Sequence edits to an antibody Fv against an Smr domain-containing protein

The target was an Smr domain-containing protein from Ignavibacteriota: MHNYIYTLDIAHPPVSSDEAEVIMQVEVRKIRNSSSLRVLKIIHGYGSGGRGGTLKTTIRNWLFENRSSFRCMIDGEQANIYNEDIQQMLRECGHNADTDLRSPNRGITIVWVK

The starting Fv, numbered sequentially along each chain, was: VH: QVQLQQSGPELVRPGASVKMSCKASGYTGTYAFRHWVKQRPGQALEWIGMILLIYDESTLNQKFRGKATLNVDKSSNTAYMQLSSLTSEDSAVYYCARLADWDFYWGQGTTLTVSS VL: DIQMTQSPASLSASVGETVTITCRASENIDDELTWYQQKQGKSPQLLVYNADNLEEGVPSRFSGSGSGTQFSLKINSLQPEDFGGYFCQHHHSLPYTFGGGTKLEVK

The predicted pose of the binder on its target:
Amino acid sequence: MHNYIYTLDIAHPPVSSDEAEVIMQVEVRKIRNSSSLRVLKIIHGYGSGGRGGTLKTTIRNWLFENRSSFRCMIDGEQANIYNEDIQQMLRECGHNADTDLRSPNRGITIVWVK
Amino acid sequence: QVQLQQSGPELVRPGASVKMSCKASGYTGTYAFRHWVKQRPGQALEWIGMILLIYDESTLNQKFRGKATLNVDKSSNTAYMQLSSLTSEDSAVYYCARLADWDFYWGQGTTLTVSS
Amino acid sequence: DIQMTQSPASLSASVGETVTITCRASENIDDELTWYQQKQGKSPQLLVYNADNLEEGVPSRFSGSGSGTQFSLKINSLQPEDFGGYFCQHHHSLPYTFGGGTKLEVK
Repeated sequence: MHNYIYTLDIAHPPVSSDEAEVIMQVEVRKIRNSSSLRVLKIIHGYGSGGRGGTLKTTIRNWLFENRSSFRCMIDGEQANIYNEDIQQMLRECGHNADTDLRSPNRGITIVWVK
Repeated sequence: QVQLQQSGPELVRPGASVKMSCKASGYTGTYAFRHWVKQRPGQALEWIGMILLIYDESTLNQKFRGKATLNVDKSSNTAYMQLSSLTSEDSAVYYCARLADWDFYWGQGTTLTVSS
Repeated sequence: DIQMTQSPASLSASVGETVTITCRASENIDDELTWYQQKQGKSPQLLVYNADNLEEGVPSRFSGSGSGTQFSLKINSLQPEDFGGYFCQHHHSLPYTFGGGTKLEVK
């Protein structure tokens, strides 16, 4: 089973919002050009006291503004086996064992790049 | 704590190029950036740009396109900036830095003097 | 680009006085403004980040305030070591820009 999901952790250690946008641009481009990767899973956190919350907002705003560059984006809170976008992604990309596809996680965002 | 060590002072003639370095003394993370700043007396500091070290990916202030080139040597964790077609207006102290909302630190500066 | 206008450009004061330095942004930068101190010949040193958060180790006589487009750095009861240069920087969006600086001199 090929793993077509790349996991990007920008919460450990933290980066600034402007730095995160550059990182996302680079990682999306690398996946678009990859022969095996198709999905970007972003770990950004969600914490009330800081960077997780601000970073989450920055990431999701950037993804929304650039959504024409992706098949779709899936908020981690909406991830489960009945999510229509996840079901379509699994049909096109294949099965994947990542538990974040089956269990809600508000500290992540899933981006189906291609 | 992370410390940024910059290369020594440079004295160069107009029209030449110069390359200066910035090396971190500790771990800065997988997605580390190095920012570069120009300081001339009597003028506000100017942000030149930043480089994402892991991918050698630079983002430049439009004002410095054609003047500055940012690169990295991944094996030594060293960022480089090259300034080309030097004039007296390029005489300044140049800093490498981290310029984020919770993590601000600066190198000691590299003084560049362009003398006619 | 966001323009940062800092005032005054120079300021004379005596030890024990209270001074205020201001920065105005040409557009909303939320609270994403940083204050630095810079002694002659030295690298900038962080004083305040995100408008009002005092960096660890910085004396409590320093304080920052403001949001949006108007920001201030206040230094209560000046000490001899407080004389030098001060400037602001925003980190709201690229490119980052800096205030023109304030030279704080002993009267």

All structures and outcomes came from computational prediction, not measurement, and real binding may differ.

Round 1 made VH Leu52Met, where leucine rested against target Ile23 (residues without a VH or VL label are the target's). Predicted affinity decreased, and the starting design remained the parent sequence. Methionine reached both Ile23 and Val26, so the contacts did not explain the loss.

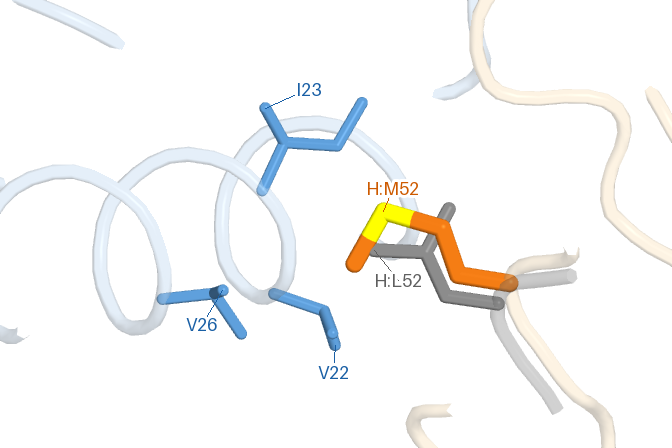
VH Leu52Met beside Val22, Ile23 and Val26, with the old side chain gray, the new one orange and target residues blue. Dashes in these pictures mark polar contacts in a single prediction; the discussion ignores those that don't recur across predictions.

Round 2 combined VH Phe33Trp, Leu52Tyr and Tyr55Gln with VL Tyr96Thr. The original residues lined the target helix from Asp18 to Lys30. The modelled interface deteriorated sharply, leaving no reliable pose from which to assign blame.

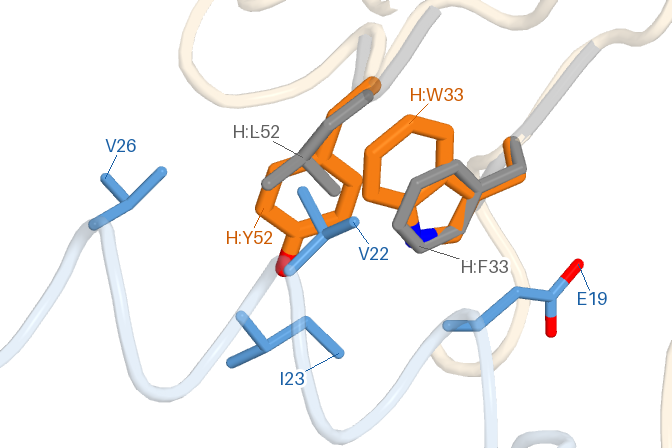
VH Phe33Trp and Leu52Tyr, overlaid on the parent pose near Glu19, Val22 and Ile23.

Round 3 made VH Tyr31His and Phe33Arg with VL His92Glu and Tyr96His. Both VH rings had contacted Ile23, and both VL residues lay by Asp18. Predicted affinity decreased steeply. The Fv could not be placed with confidence, possibly because polar replacements suited the hydrophobic helix face poorly.

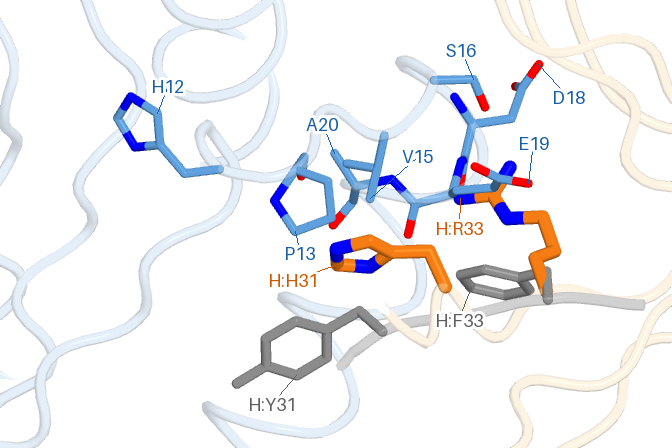
VH Tyr31His and Phe33Arg, overlaid on the parent pose near Pro13, Val15 and Glu19.

Round 4 tested VH Tyr31Lys alone. The tyrosine hydrogen-bonded to Tyr6 and Glu27 and lay against Leu8 and Ile23. The modelled interface deteriorated greatly. Lysine kept Ile23 and bonded to the Asp9 backbone, but the pose shifted and VH His35 lost its bond to Glu19, suggesting that the ring had anchored the Fv.

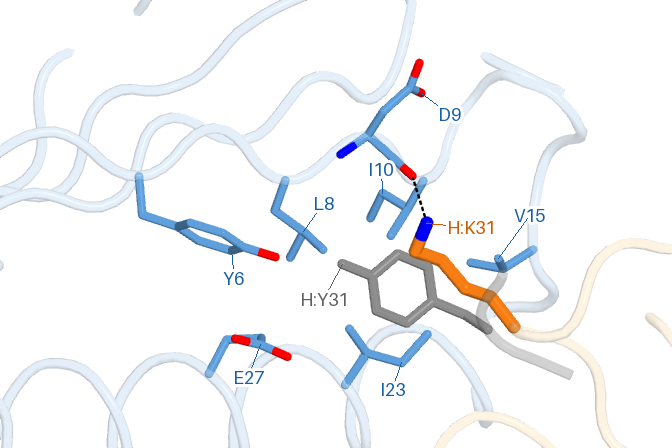
VH Tyr31Lys among Tyr6, Leu8, Asp9, Ile23 and Glu27.

Round 5 joined VH Tyr27Asp, Tyr31Asn and Phe33Met to VL Ser93Glu, replacing both rings on Ile23 and residues that grazed Pro13 and Asp18. A large decrease in predicted affinity followed. No dependable pose emerged, perhaps reflecting lost aromatic packing or added negative charge near Asp18.

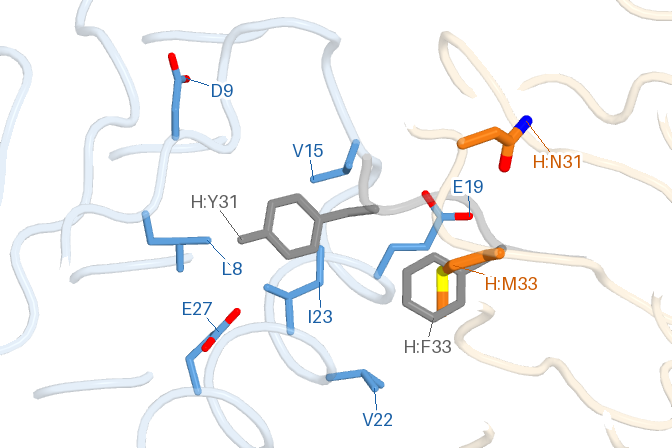
VH Tyr31Asn and Phe33Met, overlaid on the parent pose near Leu8, Val22 and Ile23.

Round 6 made VL Tyr96Arg, where tyrosine touched and hydrogen-bonded to Asp18. Predicted affinity increased, and the edit entered the parent sequence. Arginine formed a salt bridge with Asp18 and a hydrogen bond to Ser16. Its charge probably suited this acidic patch, although VH Arg98 lost its bridge to Glu19.

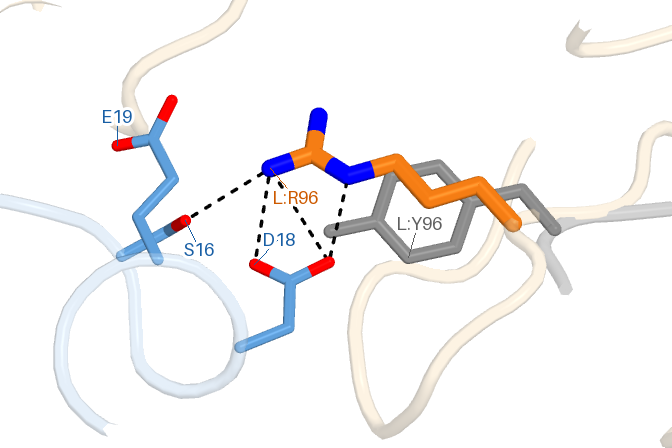
VL Tyr96Arg beside Ser16, Asp18 and Glu19.

Round 7 made VH Arg98Ile with VL Tyr49Leu, Leu94Arg and Arg96Tyr. The old residues respectively grazed Pro13, bonded to Arg51, touched Asp18 and paired with its charge. The modelled interface deteriorated markedly. The Arg51 bond disappeared, and a new bridge from VL Arg94 to Asp18 apparently could not offset the combined losses.

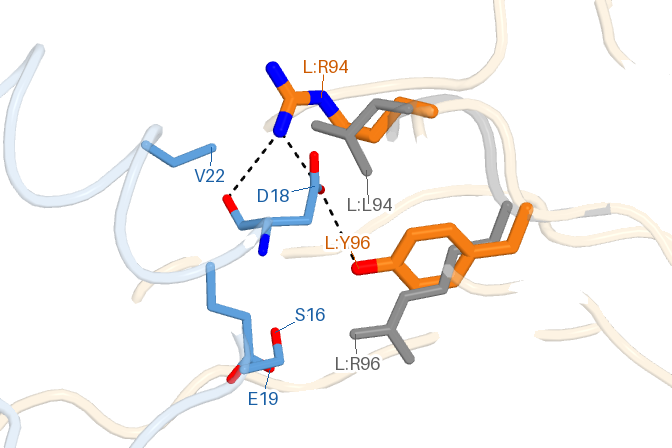
VL Arg96Tyr and Leu94Arg near Ser16, Asp18 and Glu19.

Round 8 combined VH Trp102Pro and Phe104Asn with VL Glu32Asp and His91Ser. Tryptophan had contacted Pro14 and Arg51, glutamate had bonded to Ser17, and the others touched little or nothing. Predicted affinity was essentially unchanged, and the edits were dropped. A new backbone hydrogen bond between VL Ser91 and Asp18 may have balanced the lost tryptophan packing.

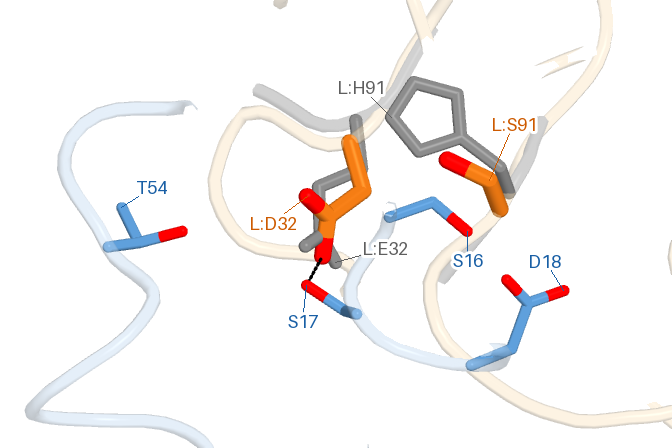
VL Glu32Asp and His91Ser near Ser17, Asp18 and Thr54.

Round 9 tested VH Met50His at a side chain lying against Glu19 and Val22. The modelled interface deteriorated. Histidine only brushed Val22, suggesting that flexible, nonpolar methionine filled this space better.

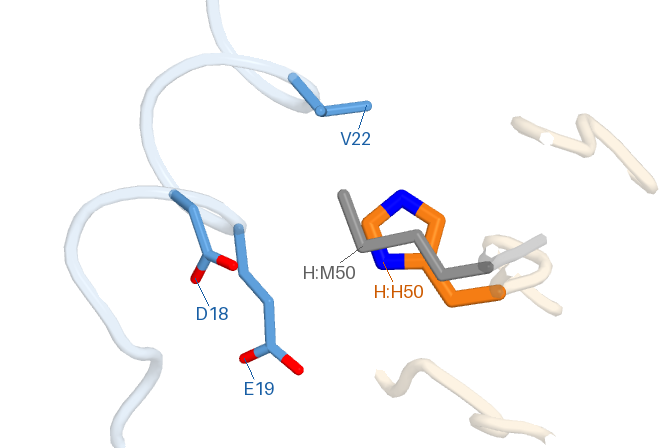
VH Met50His beside Asp18, Glu19 and Val22.

Round 10 made VH Tyr31Trp and Glu57Asp with VL His91Phe, changing the ring on Leu8 and Ile23, the partner of Arg29 and a marginal neighbour of Ser16. Predicted affinity decreased sharply. Aspartate kept the Arg29 salt bridge and phenylalanine met Ser16, but tryptophan made no stable contact, perhaps being too bulky.

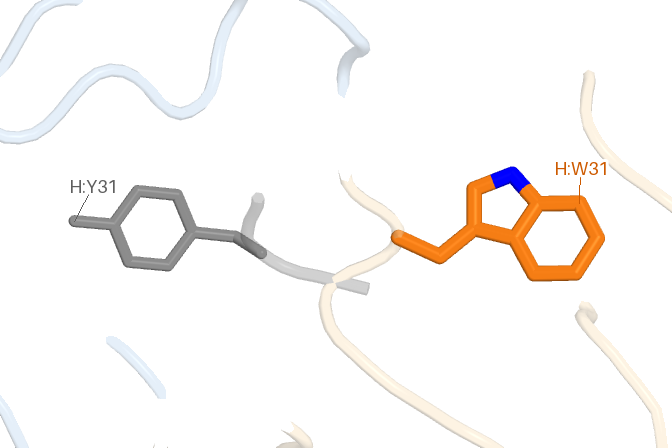
VH Tyr31Trp with the parent overlaid on the new pose, and no target residue near enough to draw.

Round 11 made VL Asp30Met at a position without lasting target contact. Predicted affinity held about level, so the parent sequence stood. Methionine reached Thr54, but lost VH contacts with Val26 and Ser16 may have cancelled the gain.

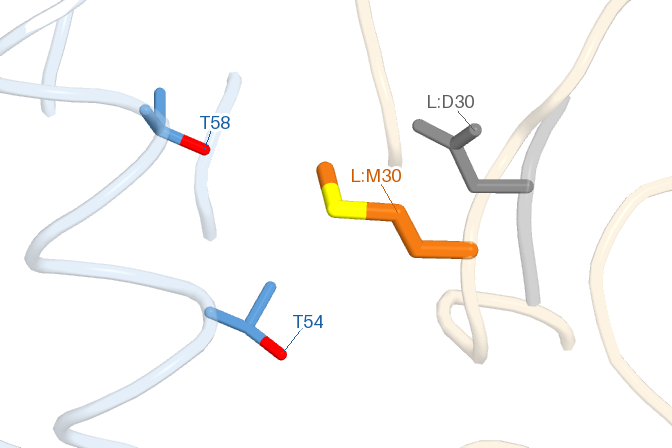
VL Asp30Met near Thr54 and Thr58.

Round 12 combined VH Gly29Pro and Ala100Ser with VL Asp30Met and His91Ser, all at positions that at most grazed the target. The modelled interface improved, and all four edits were carried forward. VH Ser100 hydrogen-bonded to Glu19, VL Met30 lay against Thr54 and Thr57, and the VL Ser91 backbone bonded to that of Asp18. Recruiting underused positions probably helped, though no single edit could be credited.

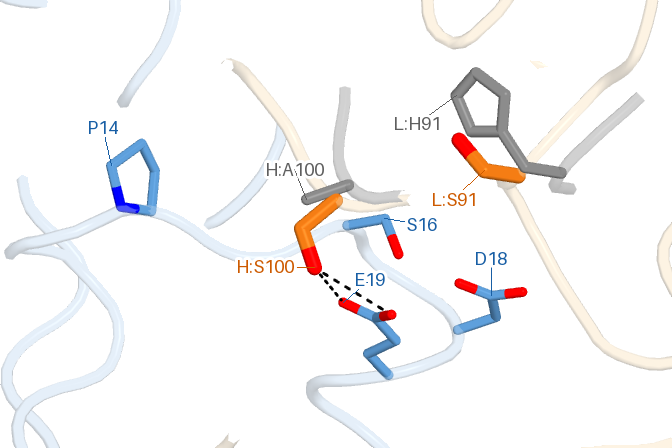
VL His91Ser and VH Ala100Ser near Pro14, Asp18 and Glu19.

Round 13 made VH Ser100Gly with VL Met30Asp, Ser91His and Arg96Tyr. These replaced the three residues just described and the arginine, which by then bridged both Asp18 and Glu19. Predicted affinity decreased. Tyrosine hydrogen-bonded to Asp18, but these positions lost their other bonds and the threonine packing, which likely explained the decline.

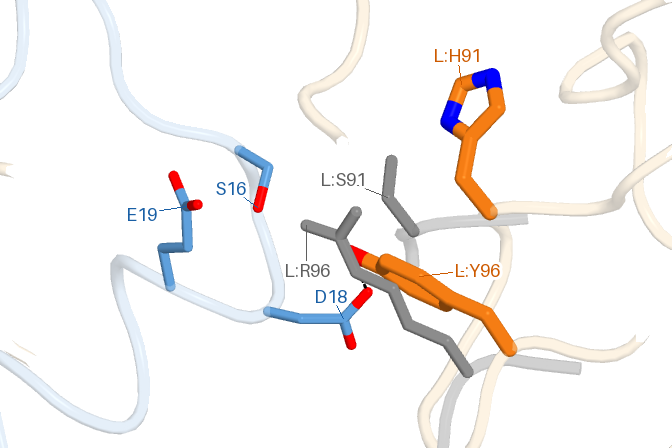
VL Arg96Tyr and Ser91His beside Ser16, Asp18 and Glu19.

Round 14 joined VH Tyr31Phe and Phe33Met to VL Ser93Gly. The tyrosine had bonded to Tyr6 and Glu27, the phenylalanine had covered Glu19, Val22 and Ile23, and the serine had skimmed Asp18. The modelled interface deteriorated severely, and the pose was too uncertain to show why.

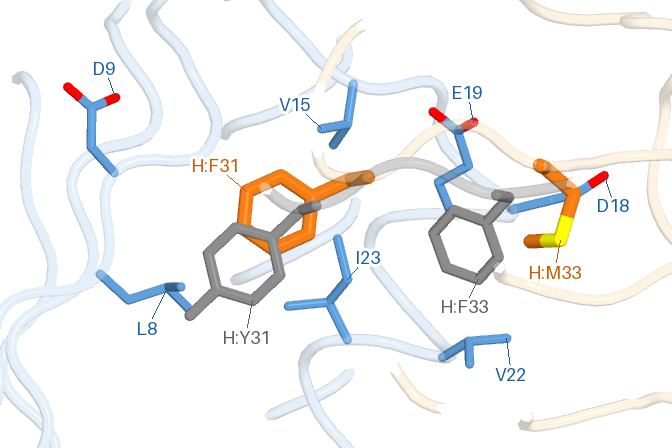
VH Tyr31Phe and Phe33Met near Leu8, Glu19, Val22 and Ile23.

Round 15 made VH Tyr31Ile, Tyr55Asp, Glu57Ser and Leu99Asp. The first three positions had engaged the helix from Ile23 to Lys30, while the leucine brushed Ser16 and Glu19. Predicted affinity decreased greatly. Little of that helix contact survived, and VH Asp99 sat near Glu19, probably repelling it, while VH Ser100 lost its bond there.

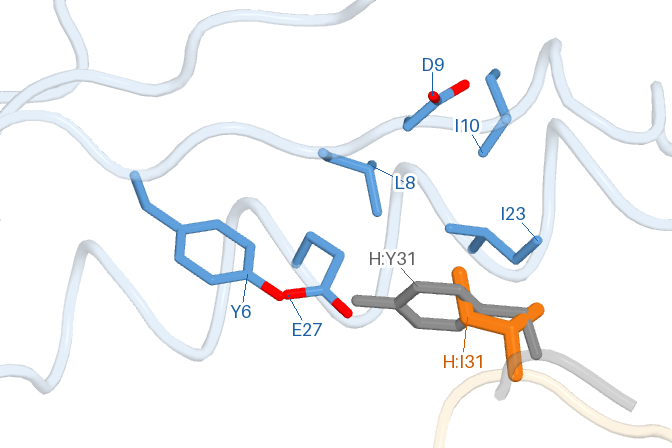
VH Tyr31Ile among Tyr6, Leu8, Ile23 and Glu27.

Round 16 isolated VH Tyr31Phe, removing the hydroxyl that bonded to Tyr6 and Glu27. Predicted affinity scarcely moved, and the parent sequence kept tyrosine. Phenylalanine still contacted Leu8, Ile23 and Glu27, implying that the ring mattered more than its hydrogen bonds. The loss in round 14 therefore probably required VH Phe33Met, VL Ser93Gly or both.

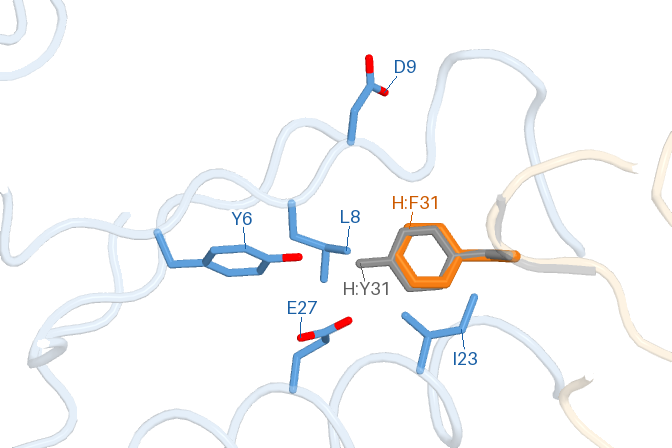
VH Tyr31Phe among Tyr6, Leu8, Ile23 and Glu27.

Round 17 combined VH Thr30Lys and Trp102Lys with VL Leu94Ala. Threonine had no stable contact, tryptophan touched Pro14, and leucine touched Asp18. The modelled interface improved, and the edits were kept. VH Lys30 hydrogen-bonded to Tyr6, VH Lys102 retained Pro14, and VH Ser100 gained a bond to the Pro14 backbone. Together these may have outweighed alanine's reduced contact with Asp18.

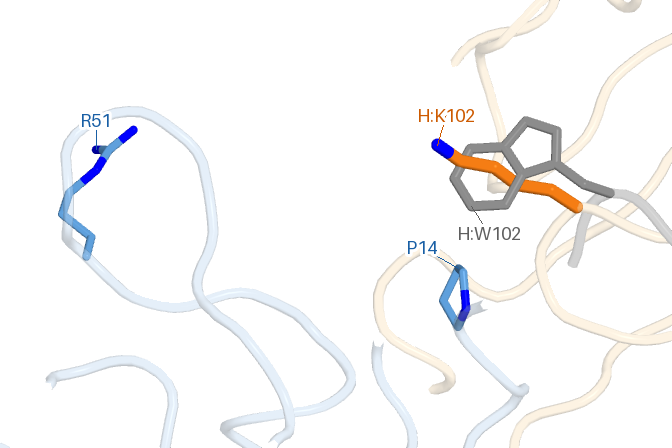
VH Trp102Lys beside Pro14 and Arg51.

Round 17 gave the best design, with predicted affinity far above that of the start: VH: QVQLQQSGPELVRPGASVKMSCKASGYTPKYAFRHWVKQRPGQALEWIGMILLIYDESTLNQKFRGKATLNVDKSSNTAYMQLSSLTSEDSAVYYCARLSDKDFYWGQGTTLTVSS VL: DIQMTQSPASLSASVGETVTITCRASENIMDELTWYQQKQGKSPQLLVYNADNLEEGVPSRFSGSGSGTQFSLKINSLQPEDFGGYFCQHSHSAPRTFGGGTKLEVK

It carried VH Gly29Pro, Thr30Lys, Ala100Ser and Trp102Lys, and VL Asp30Met, His91Ser, Leu94Ala and Tyr96Arg.

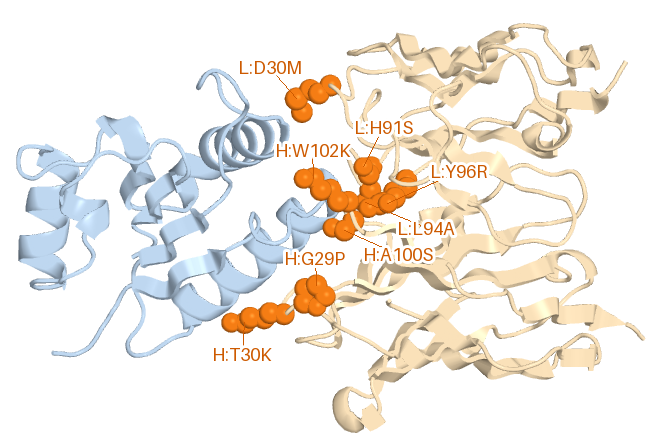
The final complex, with the target pale blue, the binder pale orange and side chains differing from the start as orange spheres.

The predictions favored tyrosine or phenylalanine at VH 31 against Leu8 and Ile23, and arginine at VL 96 against acidic Asp18 and Glu19. Along the helix, they preferred methionine to histidine at VH 50 and leucine to methionine at VH 52. With less certainty, because the evidence came from combined edits, they supported aromatic VH Phe33 and Tyr55 on that helix and an acid at VH 57 facing Arg29. The same caution applied to hydrogen-bonding VH Lys30, VH Ser100 and VL Ser91, and to nonpolar VL Met30 on Thr54 and Thr57. They argued against lysine at VH 31, and probably against other nonaromatic or oversized residues there, replacing VH Phe33, or placing negative charge beside Glu19.